Biochemist: What surface does this minibinder cover on its target, a DUF7674 domain-containing protein from Candidatus Paracaedibacteraceae?

The target sequence is MSRFDFSKYCNDKLFATFPKLFKDDRYKKIIHETLGDPELTAHTIYEDVFFDYVFSLISEDSLKNKAEIKKAFELIEELANHEDIETRCVVDVSFIEPLLAKLKPTRDIEKYLGSKSLEMAREIGASMFGFNPITWEKEED

The starting binder is DEEDEEELEELREIVREAAAEYYEYEEEYGDDEGFDFKRLRRVYYKMRYLFEFLRRQGADLDEDAVQEVRDLAQELREIISQ

The two are predicted to dock like this:
Amino acid sequence: MSRFDFSKYCNDKLFATFPKLFKDDRYKKIIHETLGDPELTAHTIYEDVFFDYVFSLISEDSLKNKAEIKKAFELIEELANHEDIETRCVVDVSFIEPLLAKLKPTRDIEKYLGSKSLEMAREIGASMFGFNPITWEKEED
Amino acid sequence: DEEDEEELEELREIVREAAAEYYEYEEEYGDDEGFDFKRLRRVYYKMRYLFEFLRRQGADLDEDAVQEVRDLAQELREIISQ
């Protein structure tokens, strides 16, 4: 049993970095519905709020979003390097995994990811989706 | 050690199959207002989190957690199949 409250830590980090998400009409209901689940609130908020937000910025493909996207992936890299395994699992399961599932990964995905988060992405891509960890091509076997 | 490695590999295949079904379902039906997608995601998150915890143990696996991963994978499939 961990004494570290990874859910509070992850959610506090997110909303300190992106305070506007807490008040965003798209996400307010999801946030308030999930804050009462201490085991799953961070996972739910990181996928349904944070990842959804970042994916929408990437999908707009606008130069005005470049700094915001960079800021988002810098937070992800910070959490990926965290000593707490549950914190790293939030990044792994609730951001990196859906990133790989919804972006058709190519070498371009490497431009977003820092060193640790890229390592996570290659491992997940190979083990869960069958992607070659170097080329990102899906292997048929 | 060898028994633990074999058990983790079996769980990996169960989780991998569940993940494939989850993402396929999300892609096809994710916009359907009549489906409780939040419950599906909560089951998926818990399954994946517990599996990652077990994978990092590597040995002396918590058999209650192993069984819970199996149960969650089954629950996920039941939700998808209805």

Structural biologist: A mostly helical face that mixes acidic and hydrophobic side chains. All structures and outcomes here are computed predictions, with no binding measured.

Biochemist: What comes of the binder replacements Arg41 to Lys and Glu52 to Tyr?

Structural biologist: Arg41 pairs with target Asp48 near target Lys102, while Glu52 sits beside target Asp92. The round is predicted to be advantageous, giving the current lead. Lys41 bridges target Glu47 and Asp48, and Tyr52 lies against target Ile85, Arg88, Cys89 and Asp92. Either may help by relieving charge repulsion.

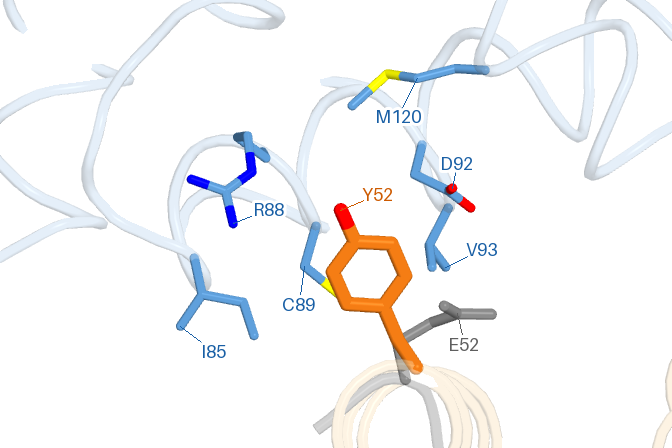
Glu52 to Tyr, old side chain gray and new orange, with target residues including Arg88 and Asp92 in blue. Each close-up shows one of several predicted models, with close polar atoms joined by dashes; only those that persist from model to model count as bonds in the text.

Biochemist: And Tyr52 to Gly with Phe53 to Leu?

Structural biologist: Tyr52 covers that patch, and Phe53 grazes target Ile85. Together they are predicted to be damaging to replace this way. Leu53 settles against Ile85, but glycine holds no contact, so the missing ring probably matters.

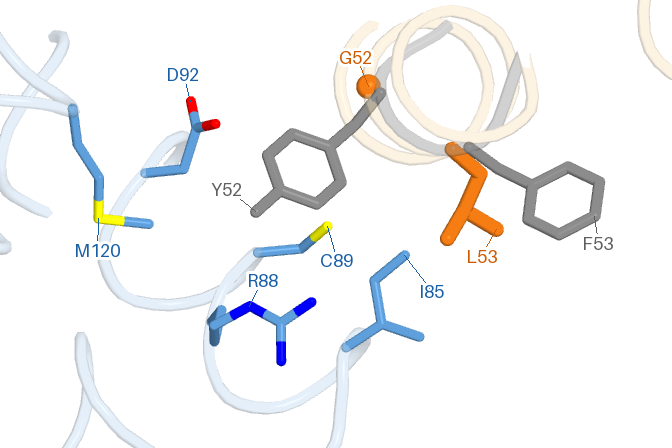
Tyr52 to Gly and Phe53 to Leu near target Ile85 and Cys89.

Biochemist: What about Tyr52 to Glu with Asp60 to Asn?

Structural biologist: Tyr52 covers the same patch, while Asp60, in a loop, has no steady partner. The prediction is a damaging effect. Glu52 touches target Cys89 but returns negative charge beside target Asp92, a likely penalty.

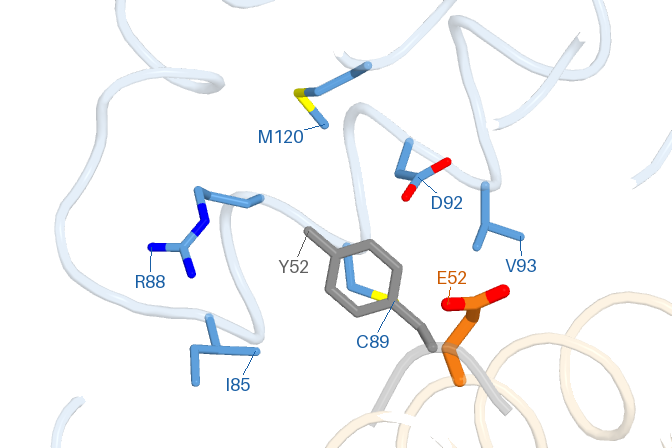
Tyr52 to Glu near target Cys89 and Asp92.

Biochemist: Val15 to Lys and Lys41 to Asp?

Structural biologist: Val15, in the first helix, touches target Met128, and Lys41, in the second, bridges the two target acids. This is predicted to be severely damaging, leaving no reliable placement. An acid facing acids, or a charge against methionine, could be responsible.

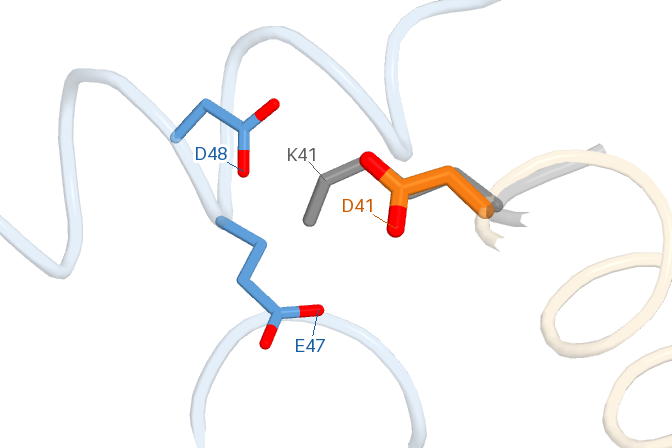
Lys41 to Asp with target Glu47 and Asp48.

Biochemist: How does Ala19 to Val fare?

Structural biologist: Ala19 only brushes target Glu97 and Met128. Valine is predicted to be damaging. It makes no steady contact, and the binder shifts, its first helix losing contacts with target Ser127 and Met128. Extra bulk may disturb how that helix sits.

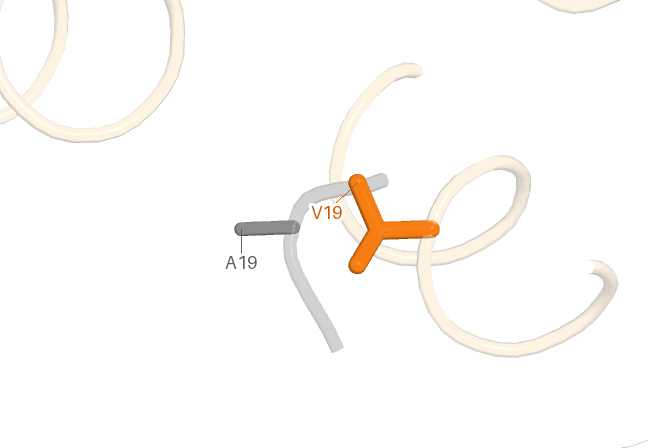
Ala19 to Val, the old binder overlaid on the new pose, with no target residue near enough to draw.

Biochemist: Lys38 to Ala with Tyr45 to Phe?

Structural biologist: Lys38 rests on target Leu40. Tyr45 meets target His43 and Thr44 and hydrogen-bonds to target Glu47. The pair is predicted to be severely damaging. No dependable pose emerges, so contacts cannot show which replacement is responsible.

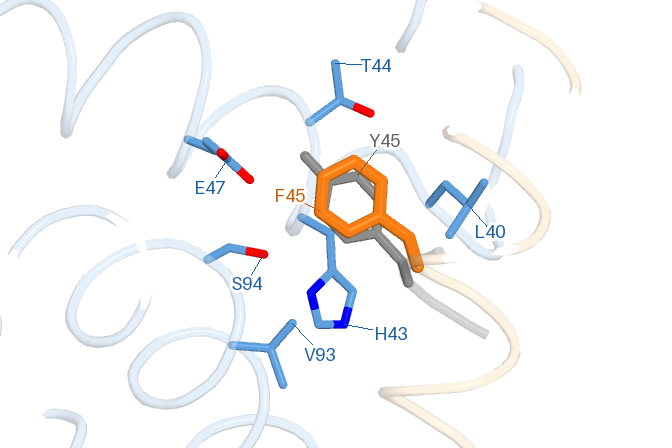
Tyr45 to Phe with target His43, Thr44 and Glu47.

Biochemist: What of Arg48 to Met and Tyr49 to Ser?

Structural biologist: Arg48 bridges target Asp92 and Glu97 while touching target Val93 and Met128; Tyr49 contacts target Glu86 and Cys89. Predicted to be advantageous, both replacements enter the current lead. The binder shifts, with Met48 on Val93 and Met128, and Ser49 on Cys89. Methionine plausibly suits those nonpolar neighbours, though its contribution is not isolated.

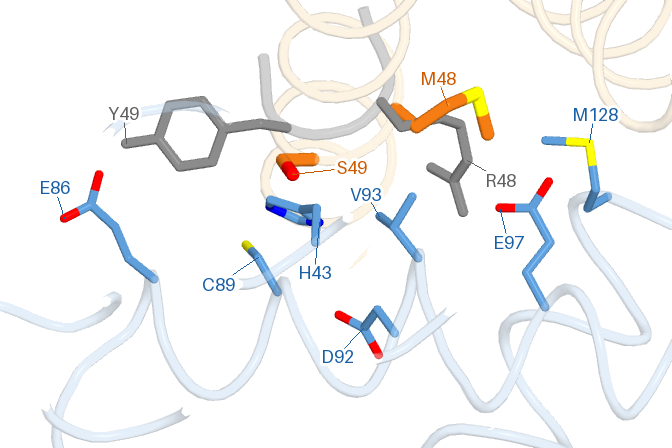
Arg48 to Met and Tyr49 to Ser with target Cys89, Val93 and Met128.

Biochemist: Arg42 to Glu and Ala73 to Gly?

Structural biologist: Arg42 pairs with Asp37 and Glu39 in a target loop; Ala73, in the third helix, skims target Glu97 and Met128. This round is predicted to be advantageous, and both are kept. Glu42 touches target Leu40 and hydrogen-bonds to target Thr41, while binder Arg77 gains a salt bridge to target Glu47. Those bonds may explain the gain, or glycine may let its helix settle.

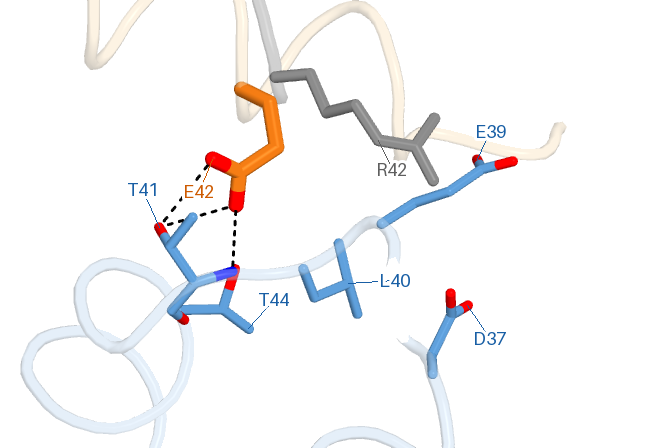
Arg42 to Glu beside target Asp37, Glu39, Leu40 and Thr41.

Biochemist: And Met48 to His with Arg77 to Pro?

Structural biologist: Met48 lies on target Val93 and Met128, and Arg77 bridges target Glu47 and Glu97. The predicted effect is severely damaging. His48 adds a hydrogen bond to Glu97, but Pro77 has no steady contact and the binder shifts. Proline removes the charge and probably distorts the helix.

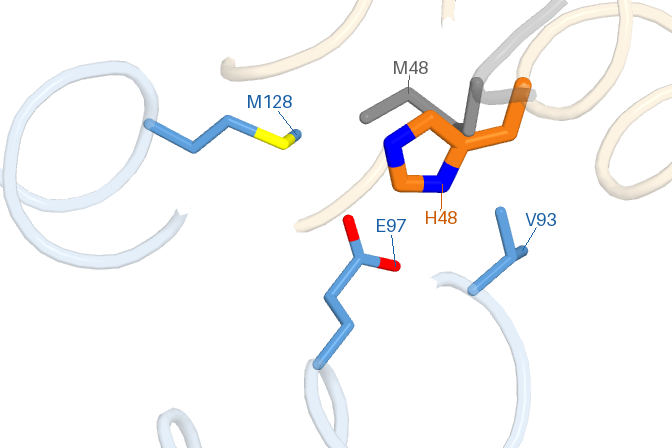
Met48 to His with target Val93, Glu97 and Met128.

Biochemist: Tyr44 to Phe and Tyr45 to Arg?

Structural biologist: These tyrosines hydrogen-bond to target Glu97 and Glu47, respectively. The combination is predicted to be severely damaging, with no trustworthy placement. Possible causes are losing Tyr44's hydroxyl and putting a charge beside target Val93.

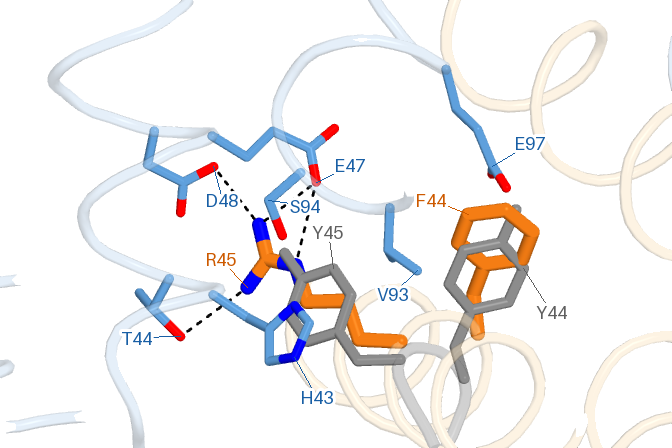
Tyr44 to Phe and Tyr45 to Arg with target Glu47, Val93 and Glu97.

Biochemist: How about Lys38 to Met and Glu42 to Trp?

Structural biologist: Lys38 now pairs with target Asp37, and Glu42 bonds to target Thr41. This is predicted to be damaging. Met38 hardly reaches the loop and Trp42 finds no steady partner, suggesting that polar side chains suit this edge better.

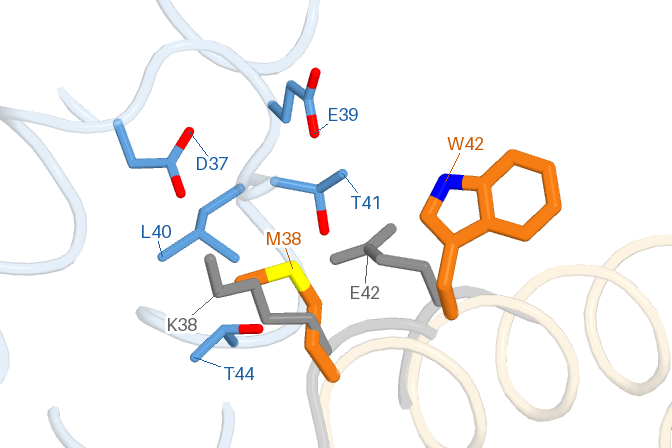
Lys38 to Met and Glu42 to Trp near target Asp37, Leu40 and Thr41.

Biochemist: Tyr45 to Lys with Val69 to Ala?

Structural biologist: Tyr45 contacts target His43, Glu47 and Val93; Val69 grazes target Met128. A severely damaging result is predicted. Lys45 bridges Glu47 and hydrogen-bonds to target Val93 and Ser94, yet binder Arg77 loses its bonds to Glu47 and Val93. The lysine may compete for Arg77's partners.

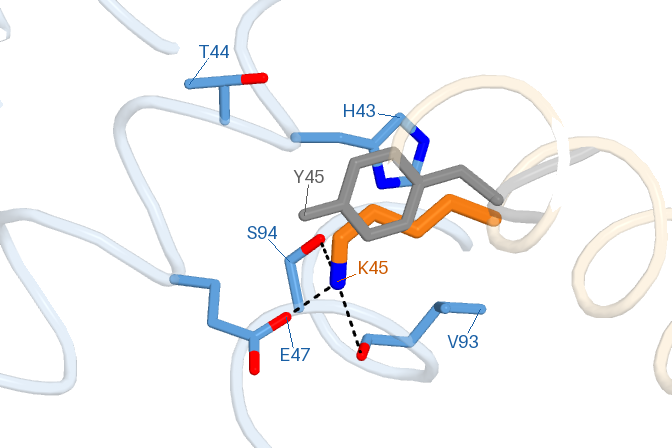
Tyr45 to Lys with target Glu47, Val93 and Ser94.

Biochemist: Lys41 to Leu and Glu42 to Asp?

Structural biologist: Lys41 pairs with target Asp48, while Glu42 holds target Leu40 and Thr41. The round is predicted to be severely damaging. The binder sits differently, with Leu41 near target Ile85 and Asp42 bonded to target Ser127, perhaps because its former anchors are gone.

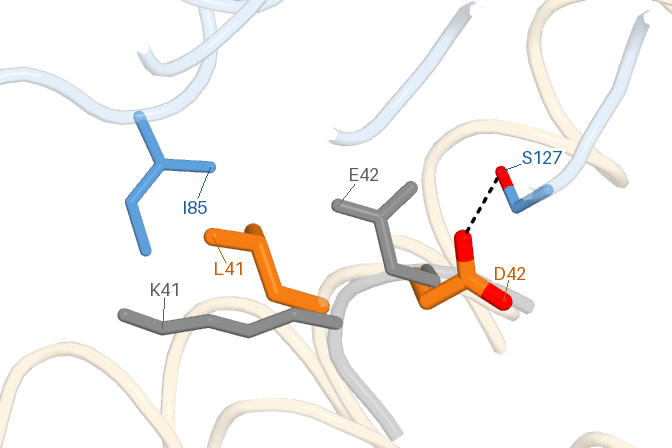
Lys41 to Leu and Glu42 to Asp near target Ile85 and Ser127, the old binder overlaid on the new pose.

Biochemist: What does Arg56 to Tyr do?

Structural biologist: Arg56 bridges target Asp92 and Glu123 and touches target Met120. Tyrosine is predicted to be advantageous and joins the current lead. It lies across target Ile85, Arg88 and Cys89 and hydrogen-bonds to Asp92. That packing apparently outweighs losing the salt bridges and binder Glu42's bonds to target Thr41.

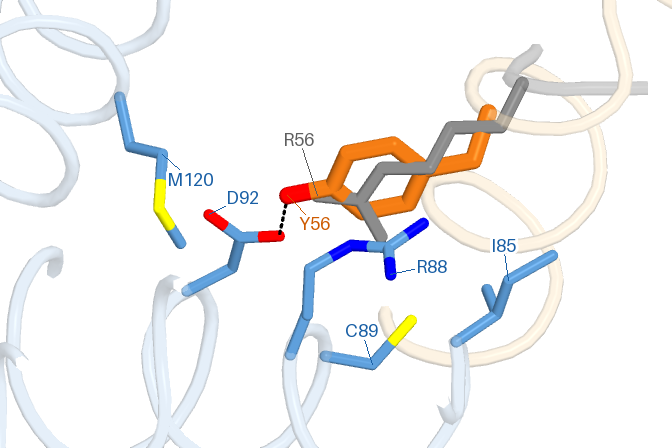
Arg56 to Tyr with target Ile85, Arg88, Cys89 and Asp92, the old binder overlaid on the new pose.

Biochemist: And Lys41 to Leu alone?

Structural biologist: Lys41 still pairs with target Asp48. Leucine is predicted to be severely damaging. It keeps no steady contact and the binder shifts, which suggests that this salt bridge anchors the pose.

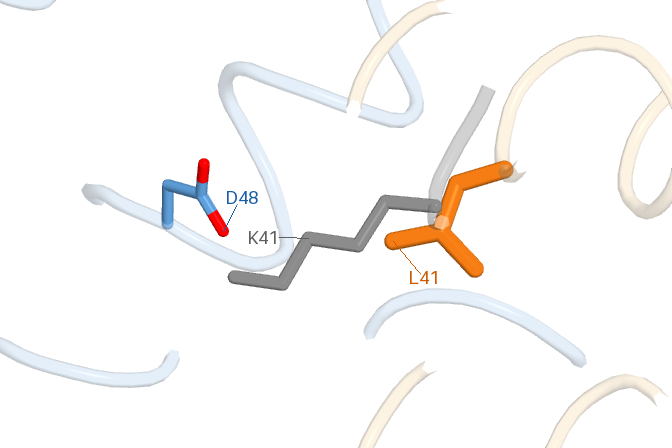
Lys41 to Leu beside target Asp48.

Biochemist: Tyr45 to Val?

Structural biologist: Tyr45 sits against target His43 and Val93 and bonds to target Glu47. Valine is predicted to be tolerated, with essentially no change, so the current lead stands. It retains His43 and Val93, implying that the hydrogen bond is dispensable here.

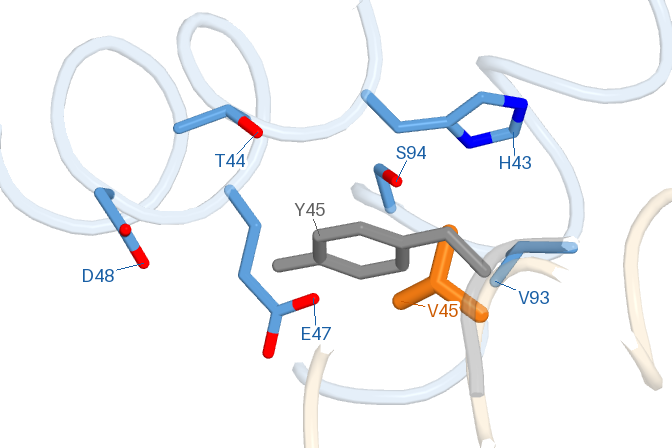
Tyr45 to Val with target His43, Glu47 and Val93.

Biochemist: Lys41 to Ala with Tyr45 to Phe?

Structural biologist: Lys41 bridges target Asp48, and Tyr45 has those same partners. This is predicted to be severely damaging. Phe45 preserves the packing, but Ala41 loses contact and the binder shifts. The missing lysine is the likelier cause, given the leucine result.

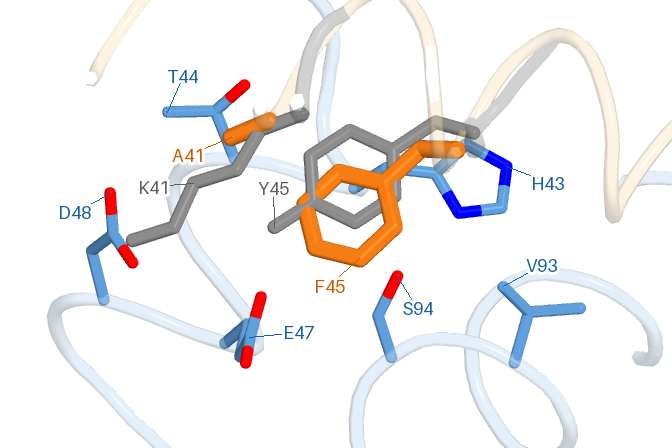
Lys41 to Ala and Tyr45 to Phe with target His43, Glu47 and Asp48.

Biochemist: Which design is best overall?

Structural biologist: The current lead, carrying Lys41, Glu42, Met48, Ser49, Tyr52, Tyr56 and Gly73. It is predicted to be far better than the start, with a confidently modelled interface.

Its sequence is DEEDEEELEELREIVREAAAEYYEYEEEYGDDEGFDFKRLKEVYYKMMSLFYFLRYQGADLDEDAVQEVRDLGQELREIISQ

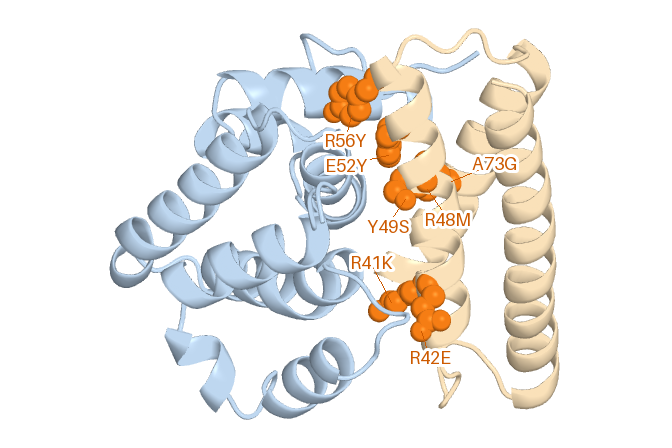
The final complex, target pale blue and binder pale orange, with side chains that differ from the start as orange spheres.

Biochemist: So what does this target want from a binder?

Structural biologist: The predictions favor positive charges placed against its acids: most clearly binder Lys41 at target Asp48, and probably binder Arg77 at target Glu47 and Glu97. Along the binder's second helix, they favor Met48 over target Val93 and Met128, Tyr44 and Tyr52 bonding to target Glu97 in the final pose, and Tyr56 on the patch around target Cys89. Binder position 45 takes tyrosine or valine, and polar residues seem to suit 38 and 42.

They argue against removing the charge at binder position 41 or enlarging 19. Less certainly, since those replacements come in pairs, they disfavor positive charge at 45, glycine or an acid at 52, and proline at 77.